Substitutions in a minibinder against a Selenomonas MarR family regulator

The target is a MarR family transcriptional regulator from Selenomonas.

Target sequence: MDNLQVARCFSILDGRSRSYVLEACRPLQLTYSEYVLLLRLFDCEGASQEDLSRALQTDKSAVARTLKLLEQKGFICREKDAEDRRIKRIRLTEYGRMQHPFLLSVMNSWVNYLIDTLSPQDVSCVERNFRILAERSSKADFRELIGKTAR

Starting binder sequence: SKILEKYLKILEEEVEKLEEELDEIETAEEVGERFYNIYQRTFDEMDSEAKEKGVSDEESERIALKLLEKARKLFKELMRKFKRRQRRKRRQ

The two are predicted to dock like this:
């Protein structure tokens, strides 16, 4: 297997996915980061900014910037935690909550297009191995990996 | 712009039709679904007309944002009216 070609496939999939989401989300004027964060909030409403950064594998400053944009567009609001007022909890507005079927349809349309020509067996294989690869990437120790390369 | 003014009016008229049907709707979820369908159709028609008439990408983004802002306001008012009608039904 050619590792360079595999890496190029990841790059193409990422770029095309971002382009599709940007175009499909024009009715809501969402960037890719806003789309991803907003869709994730349906699974973890009430999360703190730190919780979201951890769930998305994205640094806190990027999450904060994206949340500000979503709040300005009226999709979310921030509430101080009842027990620790230093923590802000993220809630969907009623308008934001209404968007859930649309946001799912964008993802479902893209993924279904990508896998439409695959057998059910191949689809299951792709799903399983993507989960494995994503989990391994989340656990990666970059400094350890770079150290092995430097040898 | 003339395109934005046209579709703001269309959106408002379609939402008014939905408002007239609120007593027949039992859940906030259904109100949201019907509103979503109205907005999506309205946006798609506006966007298609803008592209057909050669509206710049920058202007297309501006009118899309303005339509979105109007939609948010209309939805808030529609939900307020829906909730008021639901409370009235329970008292009777």
């Amino acid at each position: 297997m050619d590792n360079l070609q595999v890496a190029r496939c990841f790059s193409i999939l990422d770029g095309r996915s971002r382009s599709y989401v940007l175009e499909a989300c024009r009715p809501l004027q969402l960037t890719y980061s806003e789309y991803v964060l907003l869709l994730r909030l349906f699974d973890c409403e009430g999360a703190s900014q730190e919780d979201l950064s951890r769930a998305l594998q994205t640094d806190k400053s990027a999450v904060a910037r994206t949340l500000k944009l979503l709040e300005q567009k009226g999709f979310i609001c921030r509430e101080k935690d009842a027990e620790d007022r230093r923590i802000k909890r993220i809630r969907l507005t009623e308008y934001g909550r209404m968007q859930h079927p649309f946001l799912l349809s964008v993802m479902n349309s893209w993924v279904n297009y990508l896998i439409d020509t695959l057998s059910p067996q191949d689809v299951s294989c792709v799903e399983r191995n993507f989960r494995i690869l994503a989990e391994r990437s989340s656990k990666a120790d970059f400094r350890e990996l770079i150290g092995k390369t430097a040898r | 712009s003339k395109i934005l003014e046209k579709y703001l009016k269309i959106l408002e008229e379609e939402v008014e039709k939905l408002e007239e049907e609120l007593d027949e709707i039992e859940t906030a979820e259904e109100v949201g679904e019907r509103f979503y369908n109205i907005y999506q159709r309205t946006f798609d028609e506006m966007d298609s007309e803008a592209k057909e008439k050669g509206v710049s990408d920058e202007e297309s983004e501006r009118i899309a944002l303005k339509l979105l802002e109007k939609a948010r306001k209309l939805f808030k008012e529609l939900m307020r009216k829906f909730k008021r009608r639901q409370r009235r039904k329970r008292r009777q």

All structures and binding effects described here are computed, and none has been measured.

Variant 1 introduces p.Phe43Val and p.Lys83Tyr into the starting binder, the initial reference. Phe43, in helix 2, rests against target Arg26 and Pro27, and Lys83, in helix 3, forms a salt bridge with target Glu94. It would seem that the pair leaves predicted affinity much lower. No reliable complex is obtained. Valine may be too short to replace the ring, and tyrosine lacks the positive charge, but these effects cannot be separated.

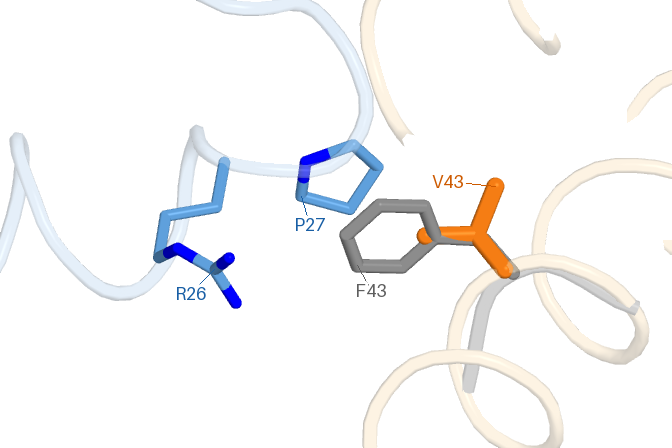
Substitution p.Phe43Val superposed on the reference pose, with the old side chain gray, the new one orange, and target Arg26 and Pro27 blue. Dashes in these pictures mark polar contacts in a single prediction; the text follows the consensus of the predictions, so the two can differ.

Variant 2 combines p.Ala64Leu and p.Arg72Asn in helix 3, where Ala64 touches target Gln29 and Arg72 lies against target Gly74 and Tyr95. Following these substitutions, the binder is expected to bind far less tightly. Its placement is uncertain; leucine might crowd Gln29, or asparagine might fall short of Tyr95.

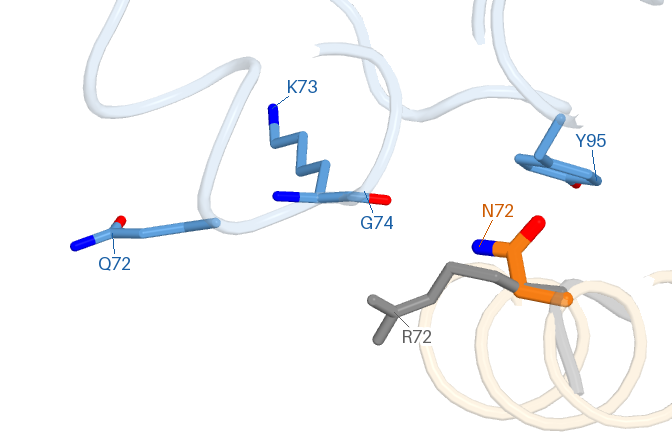
Substitution p.Arg72Asn superposed on the reference pose, beside target Gln72, Lys73, Gly74 and Tyr95.

Variant 3 carries p.Asp47Glu, p.Leu65Thr and p.Arg72Met. Asp47, in helix 2, pairs with target Arg26, while in helix 3 Leu65 meets target Gln29 and Arg72 meets target Gly74 and Tyr95. Once these changes are made, the modelled binder binds much more loosely. Without a dependable structure, the loss cannot be assigned to any one substitution.

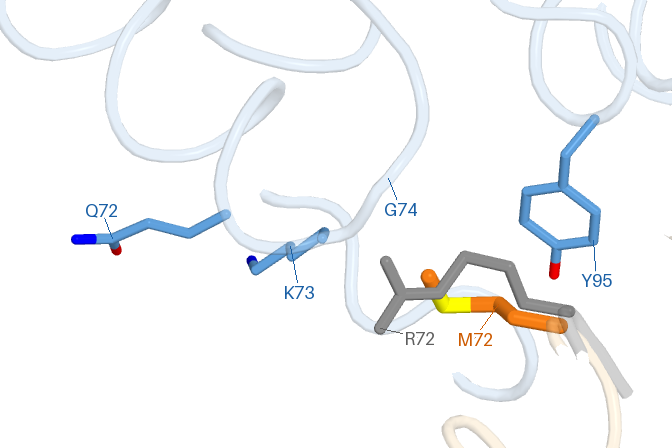
Substitution p.Arg72Met with target Gln72, Lys73, Gly74 and Tyr95.

Variant 4 alters helix 2 with p.Phe35Ala and p.Tyr39Phe. Phe35 contacts target Met98, and Tyr39 leans on target Pro27 and hydrogen-bonds to its backbone. These substitutions appear to leave computed affinity far lower. The binding mode is unresolved, and removal of either the Phe35 ring or the Tyr39 hydroxyl could be responsible.

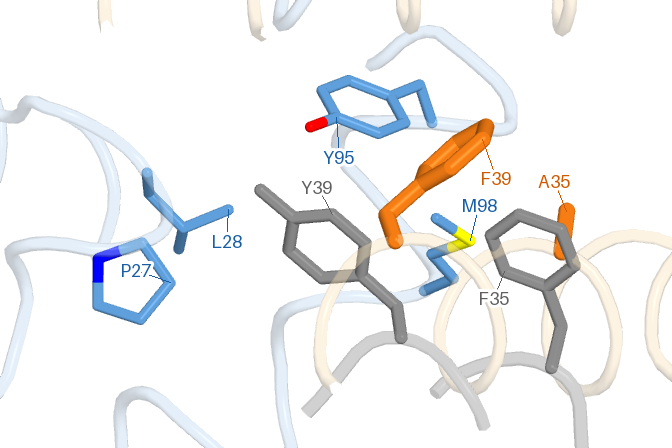
Substitutions p.Tyr39Phe and p.Phe35Ala with target Pro27, Leu28, Tyr95 and Met98.

Variant 5 comprises p.Gln40Val, p.Leu68Phe and p.Arg72Phe. Gln40, in helix 2, grazes target Pro27 and Phe102; Leu68, in helix 3, sits against target Leu28, Gln29 and Tyr95; and Arg72 adjoins target Gly74 and Tyr95. After these changes, the binder is predicted to bind much less tightly. No convincing arrangement emerges, perhaps because rigid rings fit poorly where leucine and arginine lay.

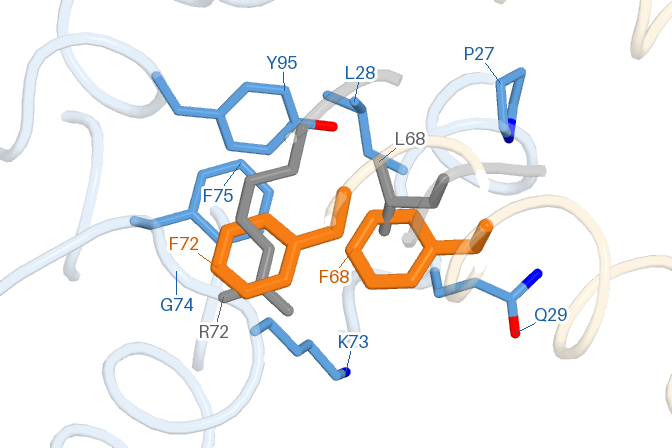
Substitutions p.Leu68Phe and p.Arg72Phe with target residues including Leu28, Gln29, Gly74 and Tyr95.

Variant 6 pairs p.Asp47Tyr with p.Leu68Tyr, replacing the salt-bridge partner of target Arg26 and the leucine beside target Leu28, Gln29 and Tyr95. With both tyrosines in place, modelled binding is far looser. Their contacts cannot be established, though lost charge and added bulk are both plausible causes.

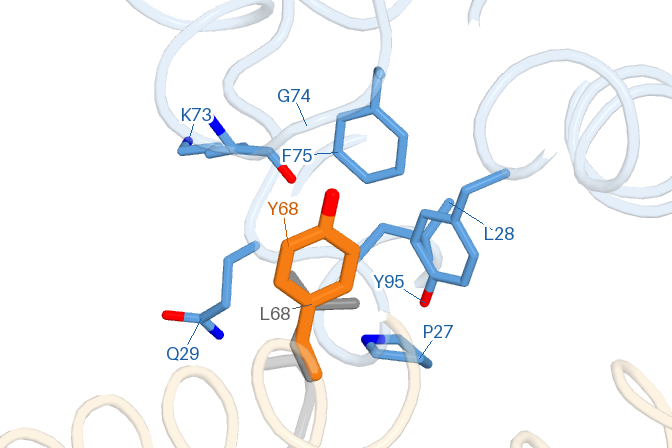
Substitution p.Leu68Tyr superposed on the reference pose, near target Leu28, Gln29, Lys73 and Tyr95.

Variant 7 contains p.Phe43Leu and p.Arg72Glu. Phe43 covers target Arg26 and Pro27, and Arg72 borders target Gly74 and Tyr95. It would seem that the combination leaves predicted affinity much lower. The binder cannot be placed reliably; leucine may substitute poorly for a flat ring, or the charge reversal may be unfavorable.

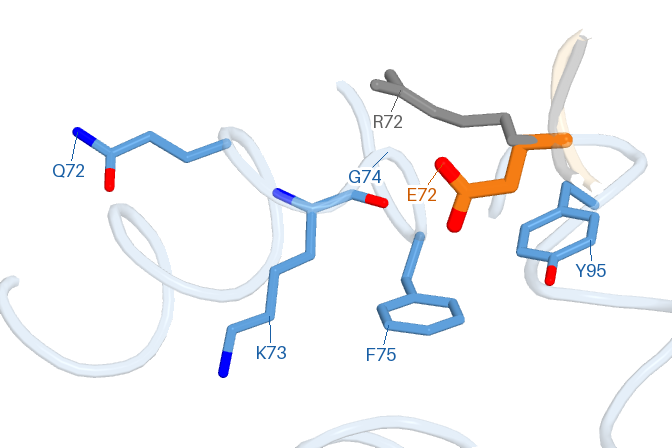
Substitution p.Arg72Glu superposed on the reference pose, near target Lys73, Gly74 and Tyr95.

Variant 8 introduces p.Leu65Lys and p.Ala71Glu in helix 3. Leu65 touches target Gln29, whereas Ala71 scarcely reaches target Tyr95. Following these substitutions, the binder is expected to bind more tightly, and it becomes the reference. Lys65 retains the Gln29 contact, and Glu71 lies against Tyr95 and hydrogen-bonds to it. Binder Glu61 gains a salt bridge with target Arg26 and a hydrogen bond to target Gln29, and binder Arg72 bonds to the backbone of target Lys73, while binder Ala64, Leu68 and Arg72 lose some packing. The new polar interactions probably outweigh those losses, although neither substitution can be credited alone.

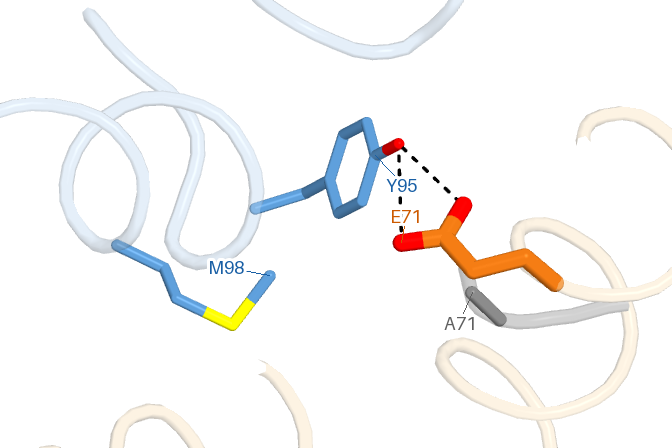
Substitution p.Ala71Glu with target Tyr95 and Met98.

Variant 9 carries only p.Gln40Phe, at a glutamine that now rests on target Pro27. Once this change is made, the modelled binder binds more tightly, and the substitution is carried forward. Phe40 contacts target Pro27, Leu28 and Phe102, suggesting that its ring covers this nonpolar patch better than an amide does. Binder Tyr36 also trades target Phe102 for a hydrogen bond to target Gln99, and binder Phe35 loses contact with target Met98.

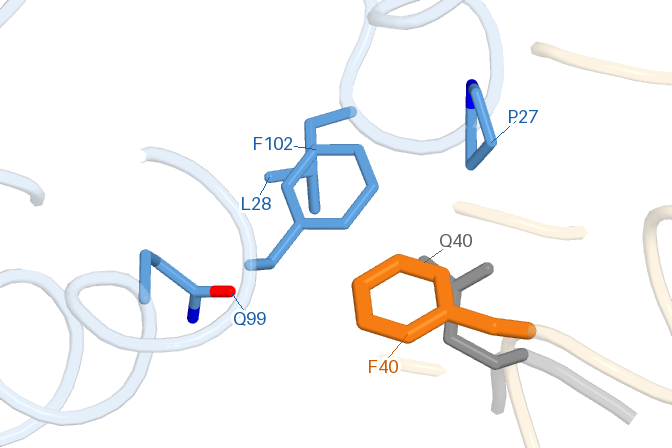
Substitution p.Gln40Phe with target Pro27, Leu28, Gln99 and Phe102.

Variant 10, p.Tyr39Glu, replaces the tyrosine that lies on target Pro27 and bonds to its backbone. The substitution appears to leave computed affinity far lower. Glu39 instead hydrogen-bonds to target Tyr95 and Gln99, and binder Tyr36 shifts from target Gln99 back to Phe102. The new bonds seemingly cannot replace the hold on Pro27: a carboxylate offers neither a ring nor a donor for the backbone carbonyl.

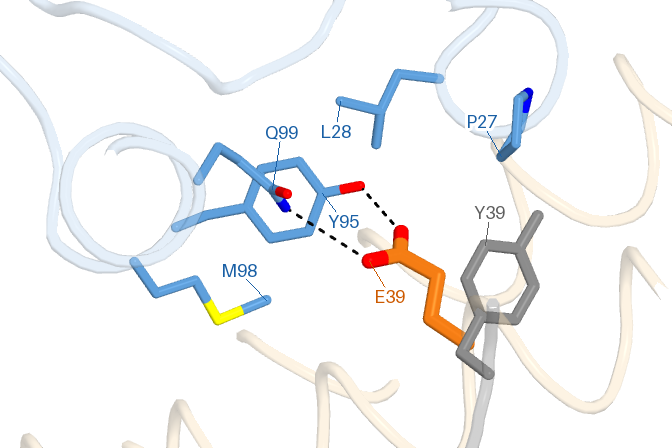
Substitution p.Tyr39Glu with target Pro27, Leu28, Tyr95, Met98 and Gln99.

Variant 11 combines p.Ser60Gln, p.Glu71Phe and p.Met79His in helix 3. Ser60 brushes target Arg26, Glu71 hydrogen-bonds to target Tyr95, and Met79 lightly contacts target Glu94 and Met98. After these changes, the binder is predicted to bind much less tightly. Gln60 makes no persistent contact, Phe71 meets target Tyr95 and Met98, and His79 hydrogen-bonds to target Glu94. Loss of the bond to Tyr95 is a likely contributor, though it is not isolated.

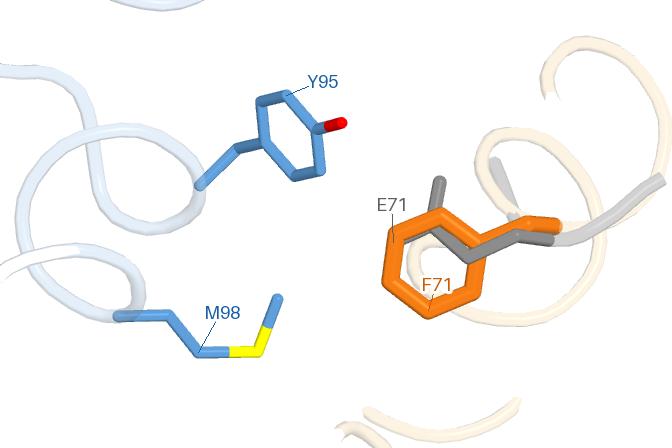
Substitution p.Glu71Phe with target Tyr95 and Met98.

Variant 12, p.Asp47Glu, lengthens a side chain that pairs with target Arg26 and lies near the like-charged target Glu23. With glutamate in place, modelled binding is looser. The salt bridge persists and the close approach to Glu23 disappears, so the contacts do not explain the decline.

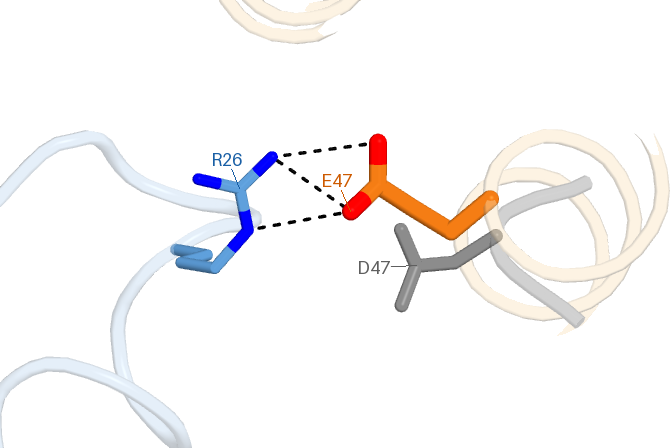
Substitution p.Asp47Glu with target Arg26.

Variant 13 makes p.Glu29Phe, p.Phe43Val and p.Asp47Tyr in helix 2. Binder Glu29 only skims target Met98, Phe43 covers target Arg26 and Pro27, and Asp47 pairs with the same arginine. It would seem that these substitutions leave predicted affinity much lower. No trustworthy complex results, possibly because packing and charge pairing at Arg26 are disturbed together.

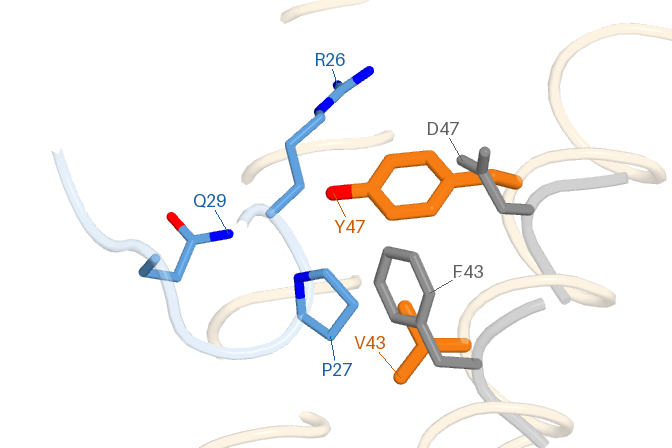
Substitutions p.Phe43Val and p.Asp47Tyr with target Arg26, Pro27 and Gln29.

Variant 14 comprises p.Phe40Trp, p.Phe43Ala and p.Asp47Gln. Phe40 adjoins target Pro27, Leu28 and Phe102, Phe43 adjoins target Arg26 and Pro27, and Asp47 bridges to target Arg26. Following these changes, the binder is expected to bind far less tightly. Its position is undetermined. The ring and charge facing Arg26 are again removed, which may account for the result whether or not tryptophan fits.

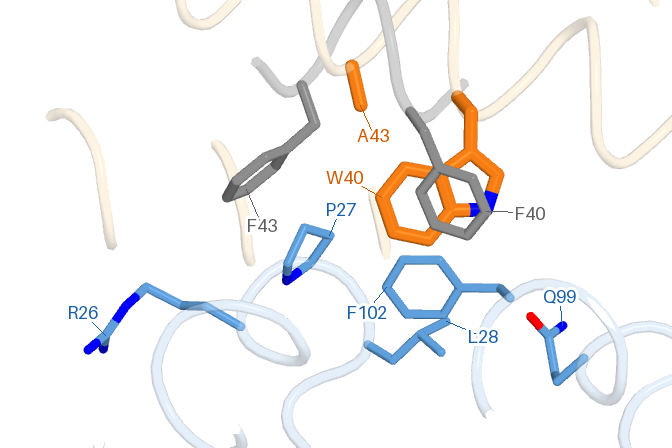
Substitutions p.Phe40Trp and p.Phe43Ala with target Arg26, Pro27, Leu28, Gln99 and Phe102.

Variant 15 pairs p.Glu29Gln with p.Glu71Leu. Binder Glu29 has marginal contact with target Met98, and Glu71 hydrogen-bonds to target Tyr95. Once both are replaced, the modelled binder binds much more loosely. Binder Gln29 has no stable partner on the target, and Leu71 touches Tyr95 without bonding to it. Together with variant 11, this suggests that nonpolar contact at position 71 cannot replace the carboxylate.

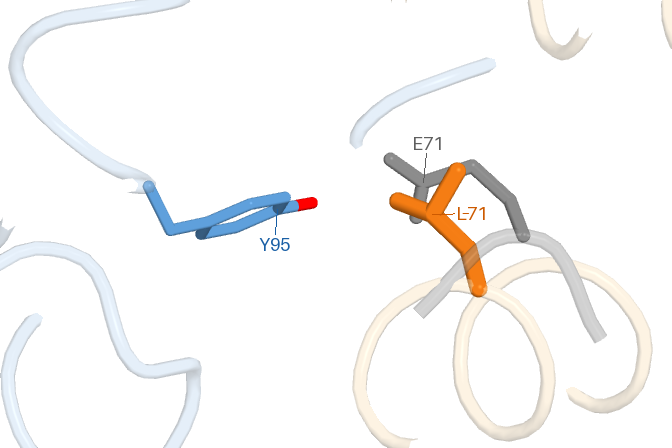
Substitution p.Glu71Leu with target Tyr95.

Variant 16 carries p.Phe40His, p.Leu68Asn and p.Lys83Arg. Phe40 meets target Pro27, Leu28 and Phe102, Leu68 meets target Leu28 and Gln29, and Lys83 pairs with target Glu94. The set appears to leave computed affinity higher, and this variant becomes the reference. His40 keeps Pro27 and Phe102 but loses Leu28, while Asn68 preserves the leucine's contacts and adds a hydrogen bond to the backbone of target Pro27. Arg83 maintains the salt bridge with Glu94, against which binder Met79 now settles. The added backbone bond may explain the gain, but the individual contributions are unresolved.

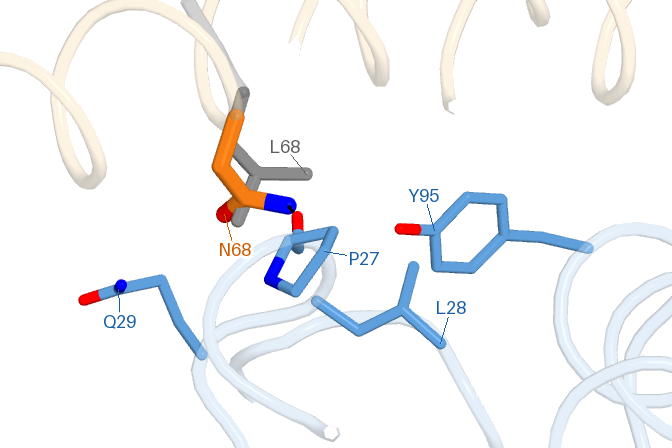
Substitution p.Leu68Asn with target Pro27, Leu28, Gln29 and Tyr95.

Variant 17 introduces p.Phe43Met and p.Asn68Phe. Phe43 rests on target Arg26 and Pro27, and Asn68 bonds to that proline's backbone beside target Leu28 and Gln29. After these substitutions, the binder is predicted to bind much less tightly. Met43 retains only Pro27, and Phe68 touches target Leu28, Gln29, Lys73 and Phe75 but cannot donate the hydrogen bond. The broader packing apparently fails to offset the loss of that bond, the Arg26 contact, or both.

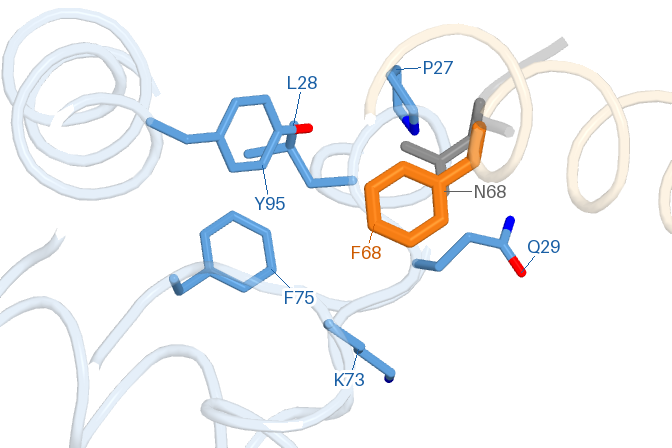
Substitution p.Asn68Phe with target residues including Pro27, Leu28, Gln29, Lys73 and Phe75.

Variant 18, p.Arg83Gly, removes the side chain paired with target Glu94. With glycine in place, modelled binding is looser. Gly83 makes no lasting target contact, binder Met79 gives way to binder Phe75 at Glu94, and binder Tyr36 moves from target Gln99 to Phe102. The missing salt bridge is the simplest explanation, although glycine may also destabilize helix 3.

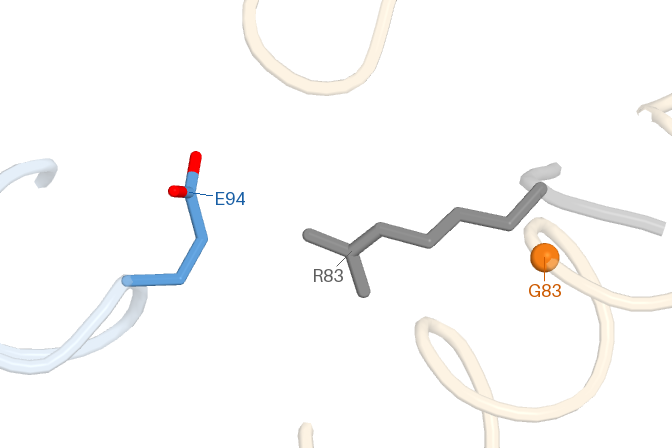
Substitution p.Arg83Gly with target Glu94.

Variant 16 ranks highest overall and is predicted to bind far better than the starting binder, with a confidently modelled interface. It differs from the start by p.Gln40His, p.Leu65Lys, p.Leu68Asn, p.Ala71Glu and p.Lys83Arg.

Final binder sequence: SKILEKYLKILEEEVEKLEEELDEIETAEEVGERFYNIYHRTFDEMDSEAKEKGVSDEESERIAKKLNEKERKLFKELMRKFRRRQRRKRRQ

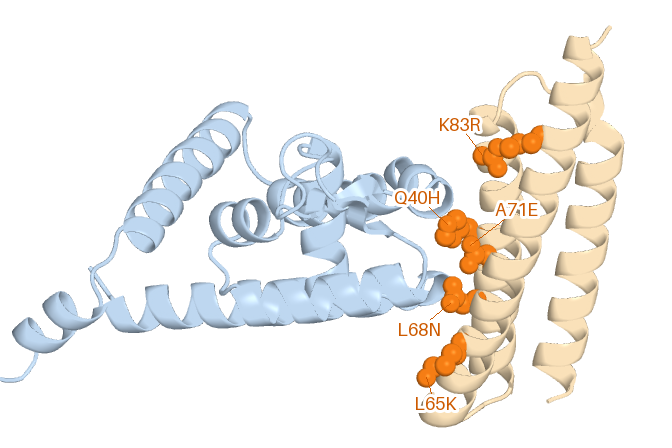
The whole final complex, with the target pale blue, the binder pale orange, and side chains that differ from the start as orange spheres.

The predictions favor a binder whose helices 2 and 3 cover target Arg26 to Gln29 and Glu94 to Phe102. Around target Pro27, they favor rings and hydrogen-bond donors: tyrosine at binder position 39, histidine or phenylalanine at 40, phenylalanine at 43 and asparagine at 68, with Tyr39 and Asn68 bonding to the target backbone. Complementary polar groups complete the interface. Binder Asp47 and Glu61 pair with target Arg26, binder Glu71 bonds to target Tyr95, and arginine or lysine at binder position 83 pairs with target Glu94. Binder Tyr36, Lys65, Arg72, Phe75 and Met79 supply further contacts.

Single substitutions argue against glutamate at binder positions 39 and 47 and glycine at 83. Less directly, combined substitutions argue against smaller side chains at 43, aromatic ones at 68, nonpolar ones at 71 and replacement of Arg72. Overall, the predictions favor a ring on the nonpolar patch at target Pro27 and Phe102, and disfavor adding hydrophobic bulk at the expense of a hydrogen bond or salt bridge.